The target, a bacterial HNH endonuclease: MERVYLSRKLRDLVAERANHACEYCKINEQDTALSCAIDHIISLKHGGSNEADNLAYACVFCNRYKGSDIGSIIWETKDFVRFYHPRWDVWEEHFQFQQTQIKPLTPIGNVTAKILCFNEPNRILERQYLLGE

The starting design, a 67-residue minibinder: MTETEQKFNAVDHLASILAENISDYIEYGPEGSGHTLKELIRDARKIKKMAEHYQKEAIEKAKEENQ

Folding the sequences together gives this model.
């Protein structure tokens, strides 16, 4: 895939629309150790556009773990399930905060939390540090 | 692995990501990487603060173990 150059205006729109928080794990950028990045919700590899309706503000961990993936397999049923989509979905239907943990509530929530590693030890430690726990 | 070592593994992971982000900035510039020098410097400062916090915790725990 070619390097994509997004305008500052578009990057600012995405950050402001997200209220400067990760649109996957909901951590505020000022509370993260590293600045958030722009994520193609449907990756360019899978035909996603560079338009604002396919862009999300994402913390470094969510962005890196998601990569170009758009979903995963639930091995019990062998069904493919897409990830949570910040433009299409309502976060509270798929996830629930439990202190420093993010509990998935649905198959979409489950594959998203698993693949984006919402609750791996390094993520929990960062949340504990930033939230004073 | 000790609690302190676990916490410093987290610091190491974040530092590695920052290093990659700096390399990306060098290769592609601010629009190609999505980073600015100001943001990269701020990120480095946040990692430093996190490491200092964990160092303080380790020193305090060592004092408690000597009681």
């Amino acid at each position: 895939m070619e390097r994509v150059y997004l305008s500052r205006k578009l990057r600012d729109l995405v950050a402001e629309r997200a209220n400067h928080a990760c649109e996957y794990c909901k951590i505020n950028e000022q509370d993260t150790a590293l600045s958030c990045a722009i994520d193609h919700i449907i990756s360019l590899k899978h035909g996603g556009s560079n338009e604002a309706d396919n862009l999300a503000y994402a913390c470094v961990f969510c962005n890196r773990y998601k990569g170009s993936d758009i979903g995963s397999i639930i091995w019990e049923t062998k069904d493919f399930v897409r990830f949570y989509h910040p433009r299409w979905d309502v976060w509270e239907e798929h996830f629930q905060f439990q202190q420093t943990q993010i509990k998935p509530l649905t198959p979409i929530g489950n594959v998203t939390a698993k693949i984006l590693c919402f609750n791996e030890p390094n993520r929990i430690l960062e949340r504990q540090y930033l939230l004073g726990e | 692995m000790t609690e302190t070592e676990q916490k410093f593994n987290a610091v190491d992971h974040l530092a590695s990501i920052l290093a990659e982000n700096i390399s990306d900035y060098i290769e592609y510039g601010p629009e190609g990487s999505g980073h600015t020098l100001k943001e990269l410097i701020r990120d480095a400062r946040k990692i430093k603060k996190m490491a200092e916090h964990y160092q303080k915790e380790a020193i305090e725990k060592a004092k408690e173990e000597n009681q």

The target's site includes a hydrophobic patch at Ala33, Leu34 and Phe61, the loop residues around Ala33, the positively charged Arg3 and Arg64, and a helix running from Pro121 to Tyr129. The binder meets it with two helices joined by a loop. All structures and binding effects here are computed, and only experiments could confirm them.

Round 1. The starting design is the first working design. What does I17V do to its predicted affinity?

Result: It lowers it. Binder Ile17, on the first helix, rests against target Leu34, Val60, Phe61 and Arg64. Valine is one carbon shorter and probably fills this space less well. The variant has no reliable pose.

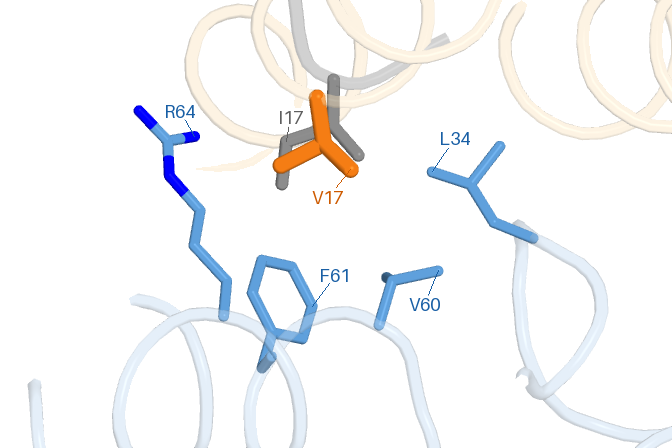
I17V near target Leu34, Val60, Phe61 and Arg64, with the old side chain gray, the new one orange and target residues blue. The close-ups each come from a single predicted structure, whose polar contacts are dashed; a bond that most other predictions lack is treated as absent in the text.

Round 2. True or false: E39D changes predicted binding very little.

Result: False; it deteriorates. Binder Glu39, on the second helix, only grazes target Ser35. Aspartate keeps the charge on a shorter side chain, yet the placement becomes uncertain. So faint a contact does not explain the loss.

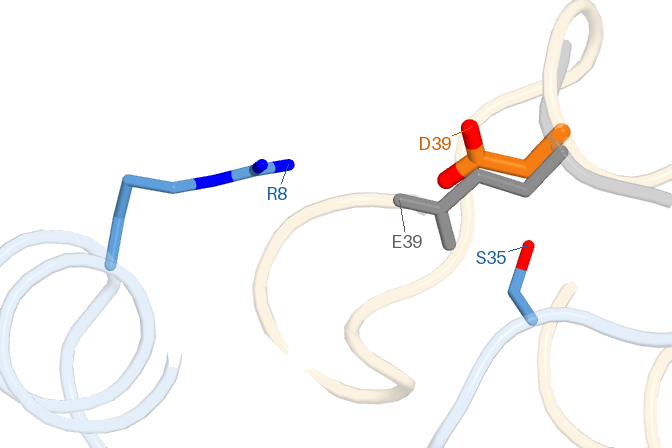
E39D near target Arg8 and Ser35.

Round 3. Is the binder expected to be worse after D24G?

Result: Yes, it is worse. Binder Asp24 forms a salt bridge with target Arg3. Glycine removes that charge and may also loosen the first helix. No dependable pose emerges.

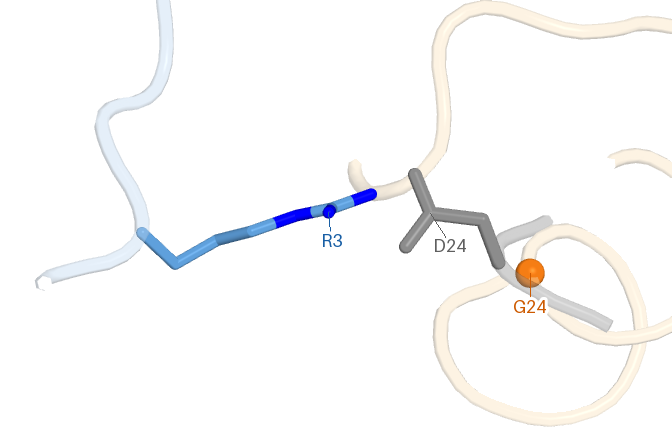
D24G near target Arg3.

Round 4. Can E39I be regarded as beneficial for predicted binding?

Result: No, it is inconsequential, and the working design stays. Isoleucine brushes target Ser35 just as glutamate does, suggesting that the binder needs no negative charge here.

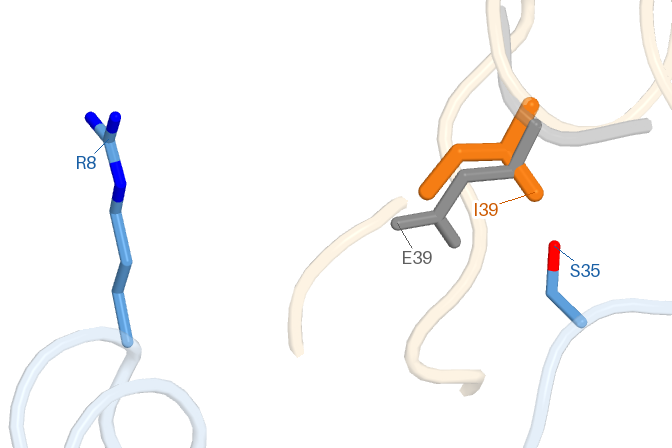
E39I near target Arg8 and Ser35.

Round 5. In predicted binding, is Q6N an improvement or a regression?

Result: A regression. Binder Gln6, early in the first helix, lightly touches target Pro121 and Leu125. With asparagine the pose is unresolved. Its weaker preference for helices may matter, since there is little contact to lose.

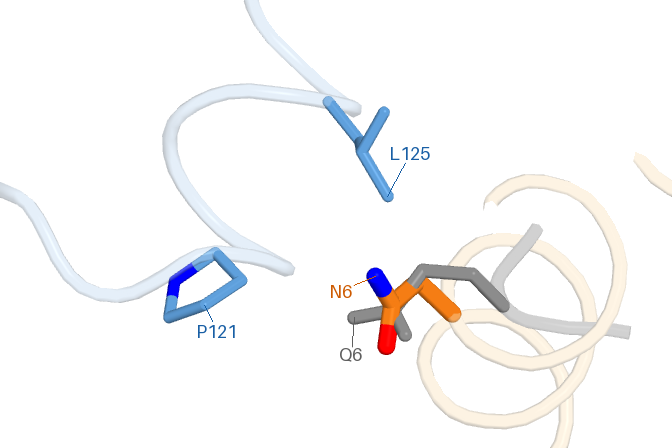
Q6N near target Pro121 and Leu125.

Round 6. Is the E20D variant predicted to be the better binder?

Result: No, it is predicted to be worse. Binder Glu20, on the first helix, forms a salt bridge with target Arg64. Aspartate offers the same charge with less reach, but without a trustworthy pose there is no telling whether the bridge breaks.

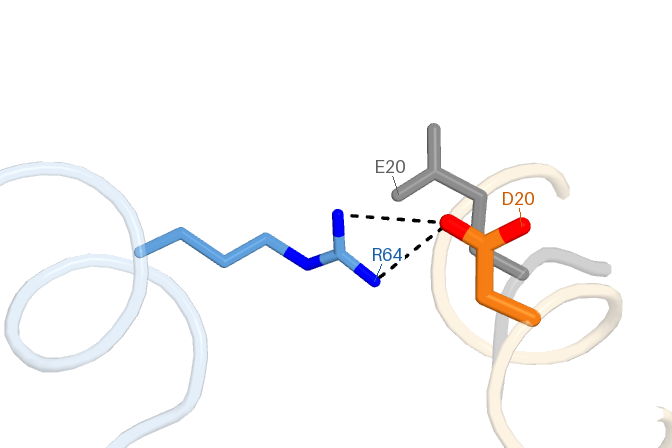
E20D near target Arg64.

Round 7. What does S33D/K49R do to computed affinity?

Result: It lowers it. Binder Ser33, in the loop, skims target Arg3, and binder Lys49, on the second helix, skims target Tyr129. Adding an acid at one and a bulkier base at the other leaves the pose uncertain. Neither mutation can be blamed alone.

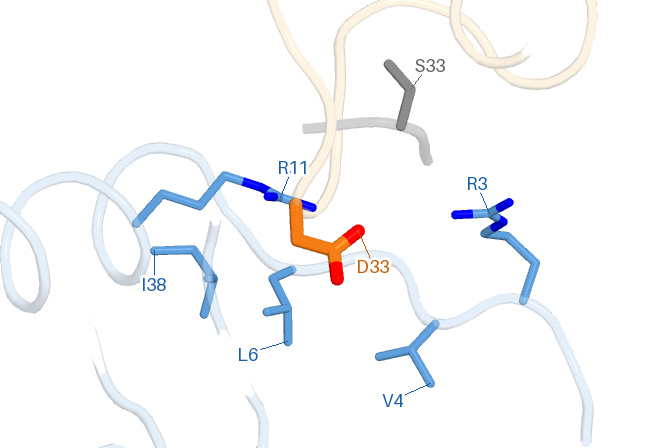
S33D, with the variant laid onto the working design's pose, near target Arg3, Val4, Leu6, Arg11 and Ile38.

Round 8. True or false: N9L has little effect on predicted binding.

Result: False; it weakens. Binder Asn9, on the first helix, makes only glancing contact with target Asn122. Hydrophobic leucine gives no settled pose, and the contacts leave the cause unclear.

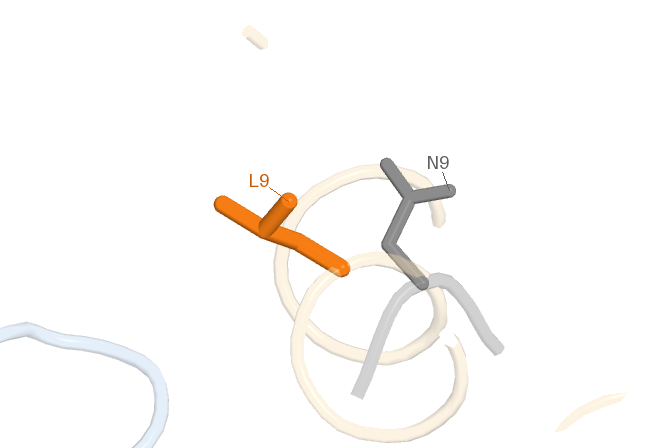
N9L, with no target residue close enough to be drawn.

Round 9. Does K49G make this a worse binder in the prediction?

Result: No, it is far better, and it becomes the working design. Binder Lys49 hardly touches target Tyr129, whereas Gly49 hydrogen-bonds to it through its own backbone. Removing the long side chain plausibly lets the helix approach more closely.

Elsewhere, binder Arg42 gains hydrogen bonds to the backbone of target Glu29, Thr32 and Ala33, while binder Lys46 gives up those to Glu29 and Thr32.

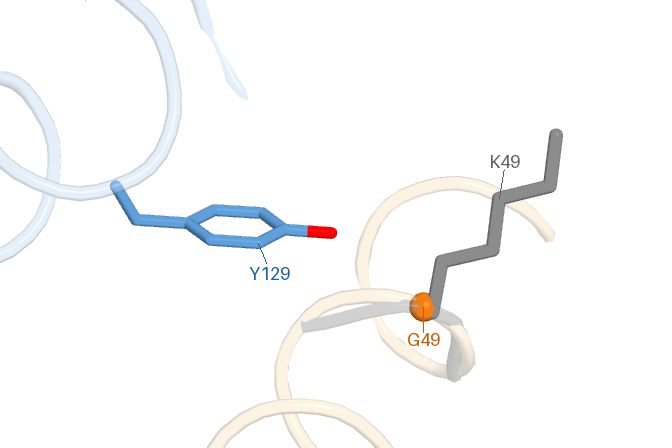
K49G near target Tyr129.

Round 10. Is H53F/Y54I expected to benefit engagement of the target?

Result: No, it is highly detrimental. On the second helix, binder His53 lies against target Tyr129, and binder Tyr54 grazes target Leu125, Glu126 and Tyr129. The variant cannot be placed reliably. Both replacements remove polar groups, which this partly polar surface may favor, but their effects cannot be separated.

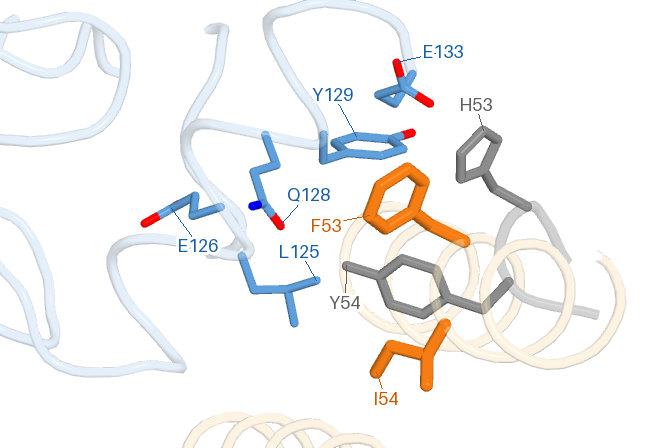
H53F/Y54I near target Leu125, Glu126, Gln128, Tyr129 and Glu133.

Round 11. Is I47F a predicted improvement or regression over the working design?

Result: A large regression. Binder Ile47, on the second helix, sits against target Leu34. Phenylalanine is also hydrophobic, but its rigid ring is probably too bulky here, and no convincing pose remains.

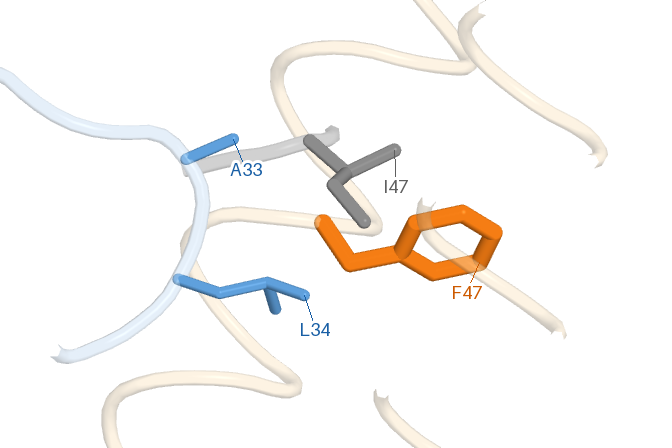
I47F near target Ala33 and Leu34.

Round 12. Is the D43Q variant predicted to bind better?

Result: No, it is predicted to bind worse. Binder Asp43, on the second helix, contacts target Leu34 and Ser35 and hydrogen-bonds to both the side chain and backbone of Ser35. Glutamine keeps all but the backbone bond.

Binder Glu31 loses its hydrogen bond to target Arg11, and binder Arg42 loses those to target Thr32 and Ala33. New contacts from binder Lys46 to target Thr32, and from binder Met50 to target Glu126 and Tyr129, accompany these losses. The longer side chain may sit awkwardly against the target loop.

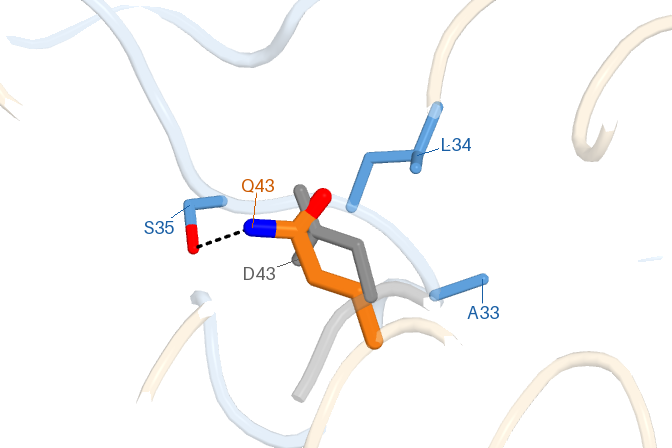
D43Q near target Ala33, Leu34 and Ser35.

Round 13. What does D43S do to modelled affinity?

Result: It raises it, and the mutation is kept. Serine gives up aspartate's bonds to target Ser35, hydrogen-bonds to the backbone of target Ala33 and stays against Leu34. Binder Ile17 and Leu18 pick up contacts with target Phe61 and Leu34, respectively. Binder Lys46 regains its bond to target Thr32, while binder Arg42 loses all its bonds to that loop's backbone.

Taken with D43Q, this suggests that a small polar side chain lets the helices settle onto the hydrophobic patch, and that the Ser35 bonds are dispensable.

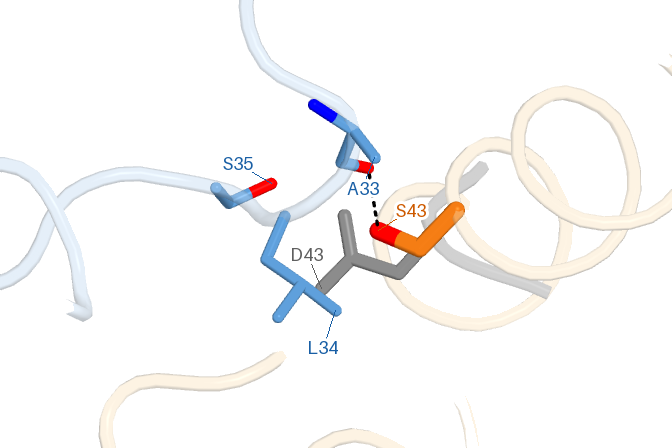
D43S near target Ala33, Leu34 and Ser35.

Round 14. True or false: H13Q/R42Q leaves predicted binding nearly unchanged.

Result: False; it improves, and both mutations join the working design. On the first helix, binder Gln13 keeps histidine's contact with target Phe61, and its amide adds a hydrogen bond to target Asn122. Binder Arg42 has been hydrogen-bonding to target Ser35, whereas Gln42 makes no lasting contact. The new bond is a plausible source of the gain, but neither mutation is tested alone.

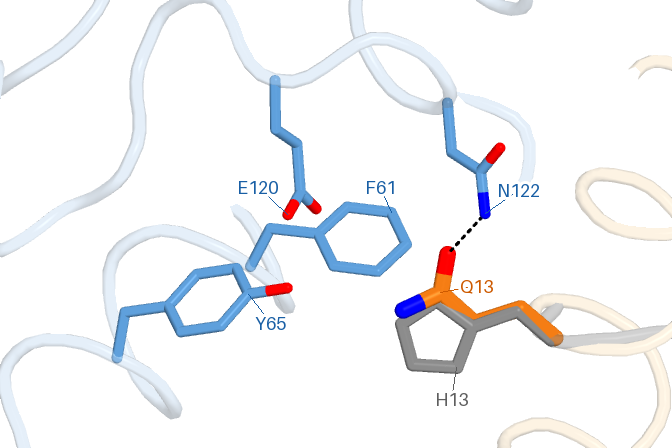
H13Q near target Phe61, Tyr65, Glu120 and Asn122.

Round 15. Is the binder expected to be worse after L14V?

Result: Yes, it is worse. Binder Leu14, on the first helix, nestles against target Ala33, Leu34, Phe61 and Glu126. Valine keeps the hydrophobic partners but loses Glu126, so leucine's extra length appears useful.

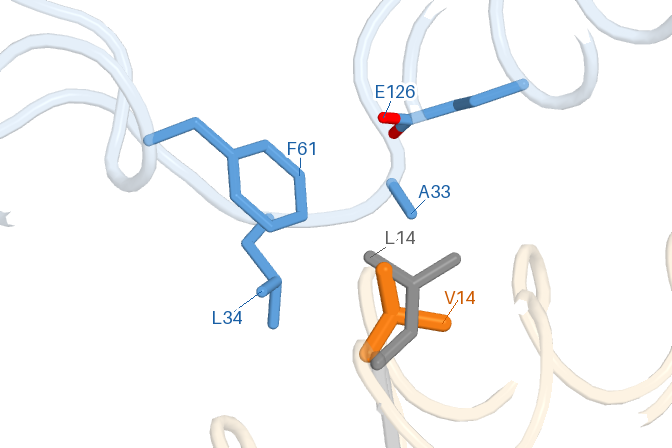
L14V near target Ala33, Leu34, Phe61 and Glu126.

Round 16. Can E20D be regarded as beneficial to the present working design's predicted binding?

Result: No, it is inconsequential, and Glu20 stays. Either acid forms the salt bridge with target Arg64. Aspartate can evidently reach, so its cost in round 6 seems to depend on the rest of the binder.

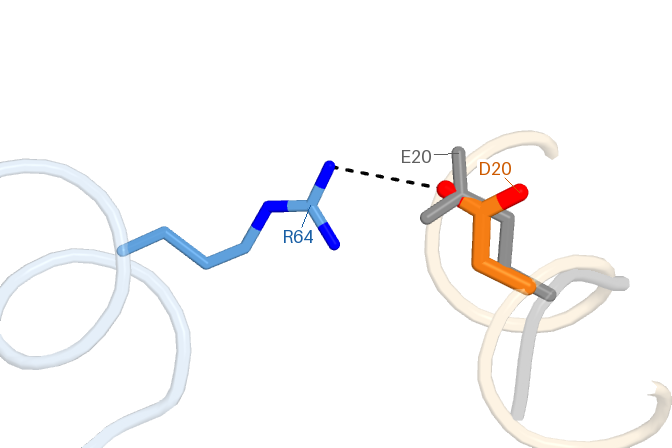
E20D near target Arg64.

Round 17. In computed binding, is L14A/E31R an improvement or a regression?

Result: A large regression. Of leucine's contacts, binder Ala14 retains only a faint touch on target Leu34. In the binder's loop, Glu31 skims target Tyr5, Leu6 and Arg11, whereas Arg31 leans on Tyr5. Binder Gln6 also settles against target Pro121 and Leu125. Given L14V, lost hydrophobic packing is the likely cause, though the charge reversal may contribute.

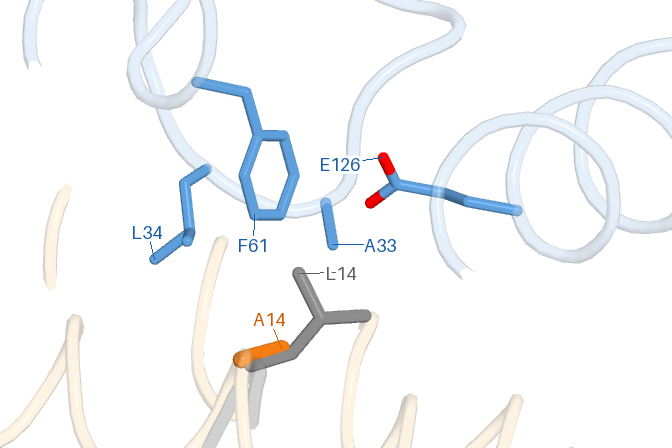
L14A near target Ala33, Leu34, Phe61 and Glu126.

Round 18. Is the L18D/E39I variant predicted to be the better binder?

Result: No, it is predicted to be far worse. Binder Leu18, on the first helix, covers target Leu34, and binder Glu39 now rests on target Ser35. The variant has no credible pose. Putting a charge against Leu34 is the likelier problem, since E39I alone is neutral in round 4, although that is in an earlier design.

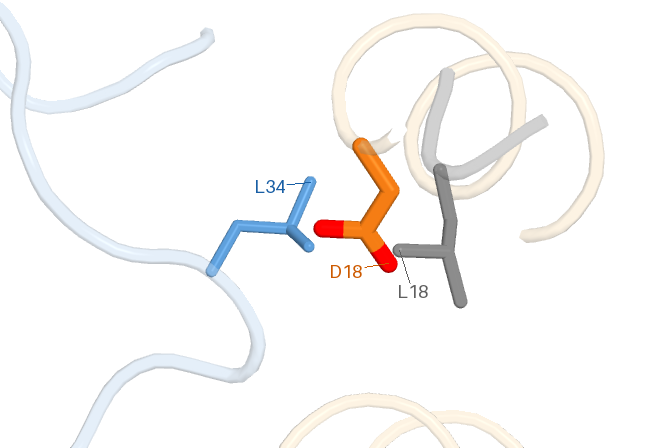
L18D near target Leu34.

The best design is the one from round 14. It carries H13Q/R42Q/D43S/K49G, has a confidently modelled interface and is predicted to bind far better than the start.

Its sequence: MTETEQKFNAVDQLASILAENISDYIEYGPEGSGHTLKELIQSARKIKGMAEHYQKEAIEKAKEENQ

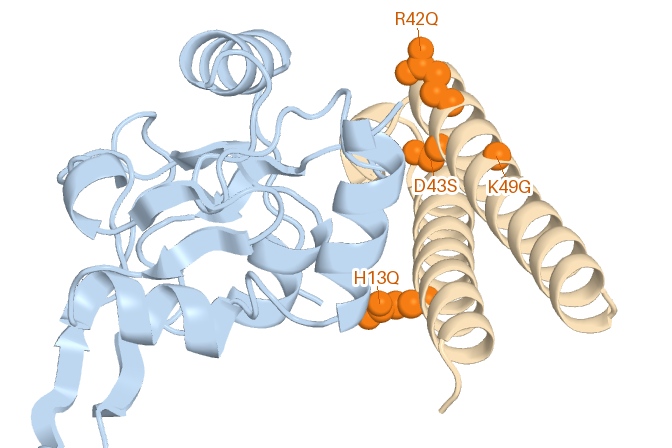
The final complex, with the target pale blue, the binder pale orange and side chains that differ from the start shown as orange spheres.

For this target, the predictions favor closely fitted aliphatic side chains over Ala33, Leu34 and Phe61, supplied by binder Leu14, Ile17, Leu18 and Ile47. Beside these, they favor acids at binder positions 20 and 24, facing target Arg64 and Arg3.

On the second helix, small residues do best at two positions: serine at 43, bonding to the backbone of target Ala33, and glycine at 49, next to target Tyr129. Binder Met50 and His53 also lie against that tyrosine, and binder Lys46 bonds to the target loop's backbone. Binder Gln13 links target Phe61 and Asn122, though its benefit is seen only together with Gln42.

The predictions disfavor shortening binder residues 14 or 17, an aromatic ring at 47, glutamine at 43 and glycine at 24. Judging from combined mutations, a charge at 18 and replacing His53 and Tyr54 together with nonpolar residues are also best avoided.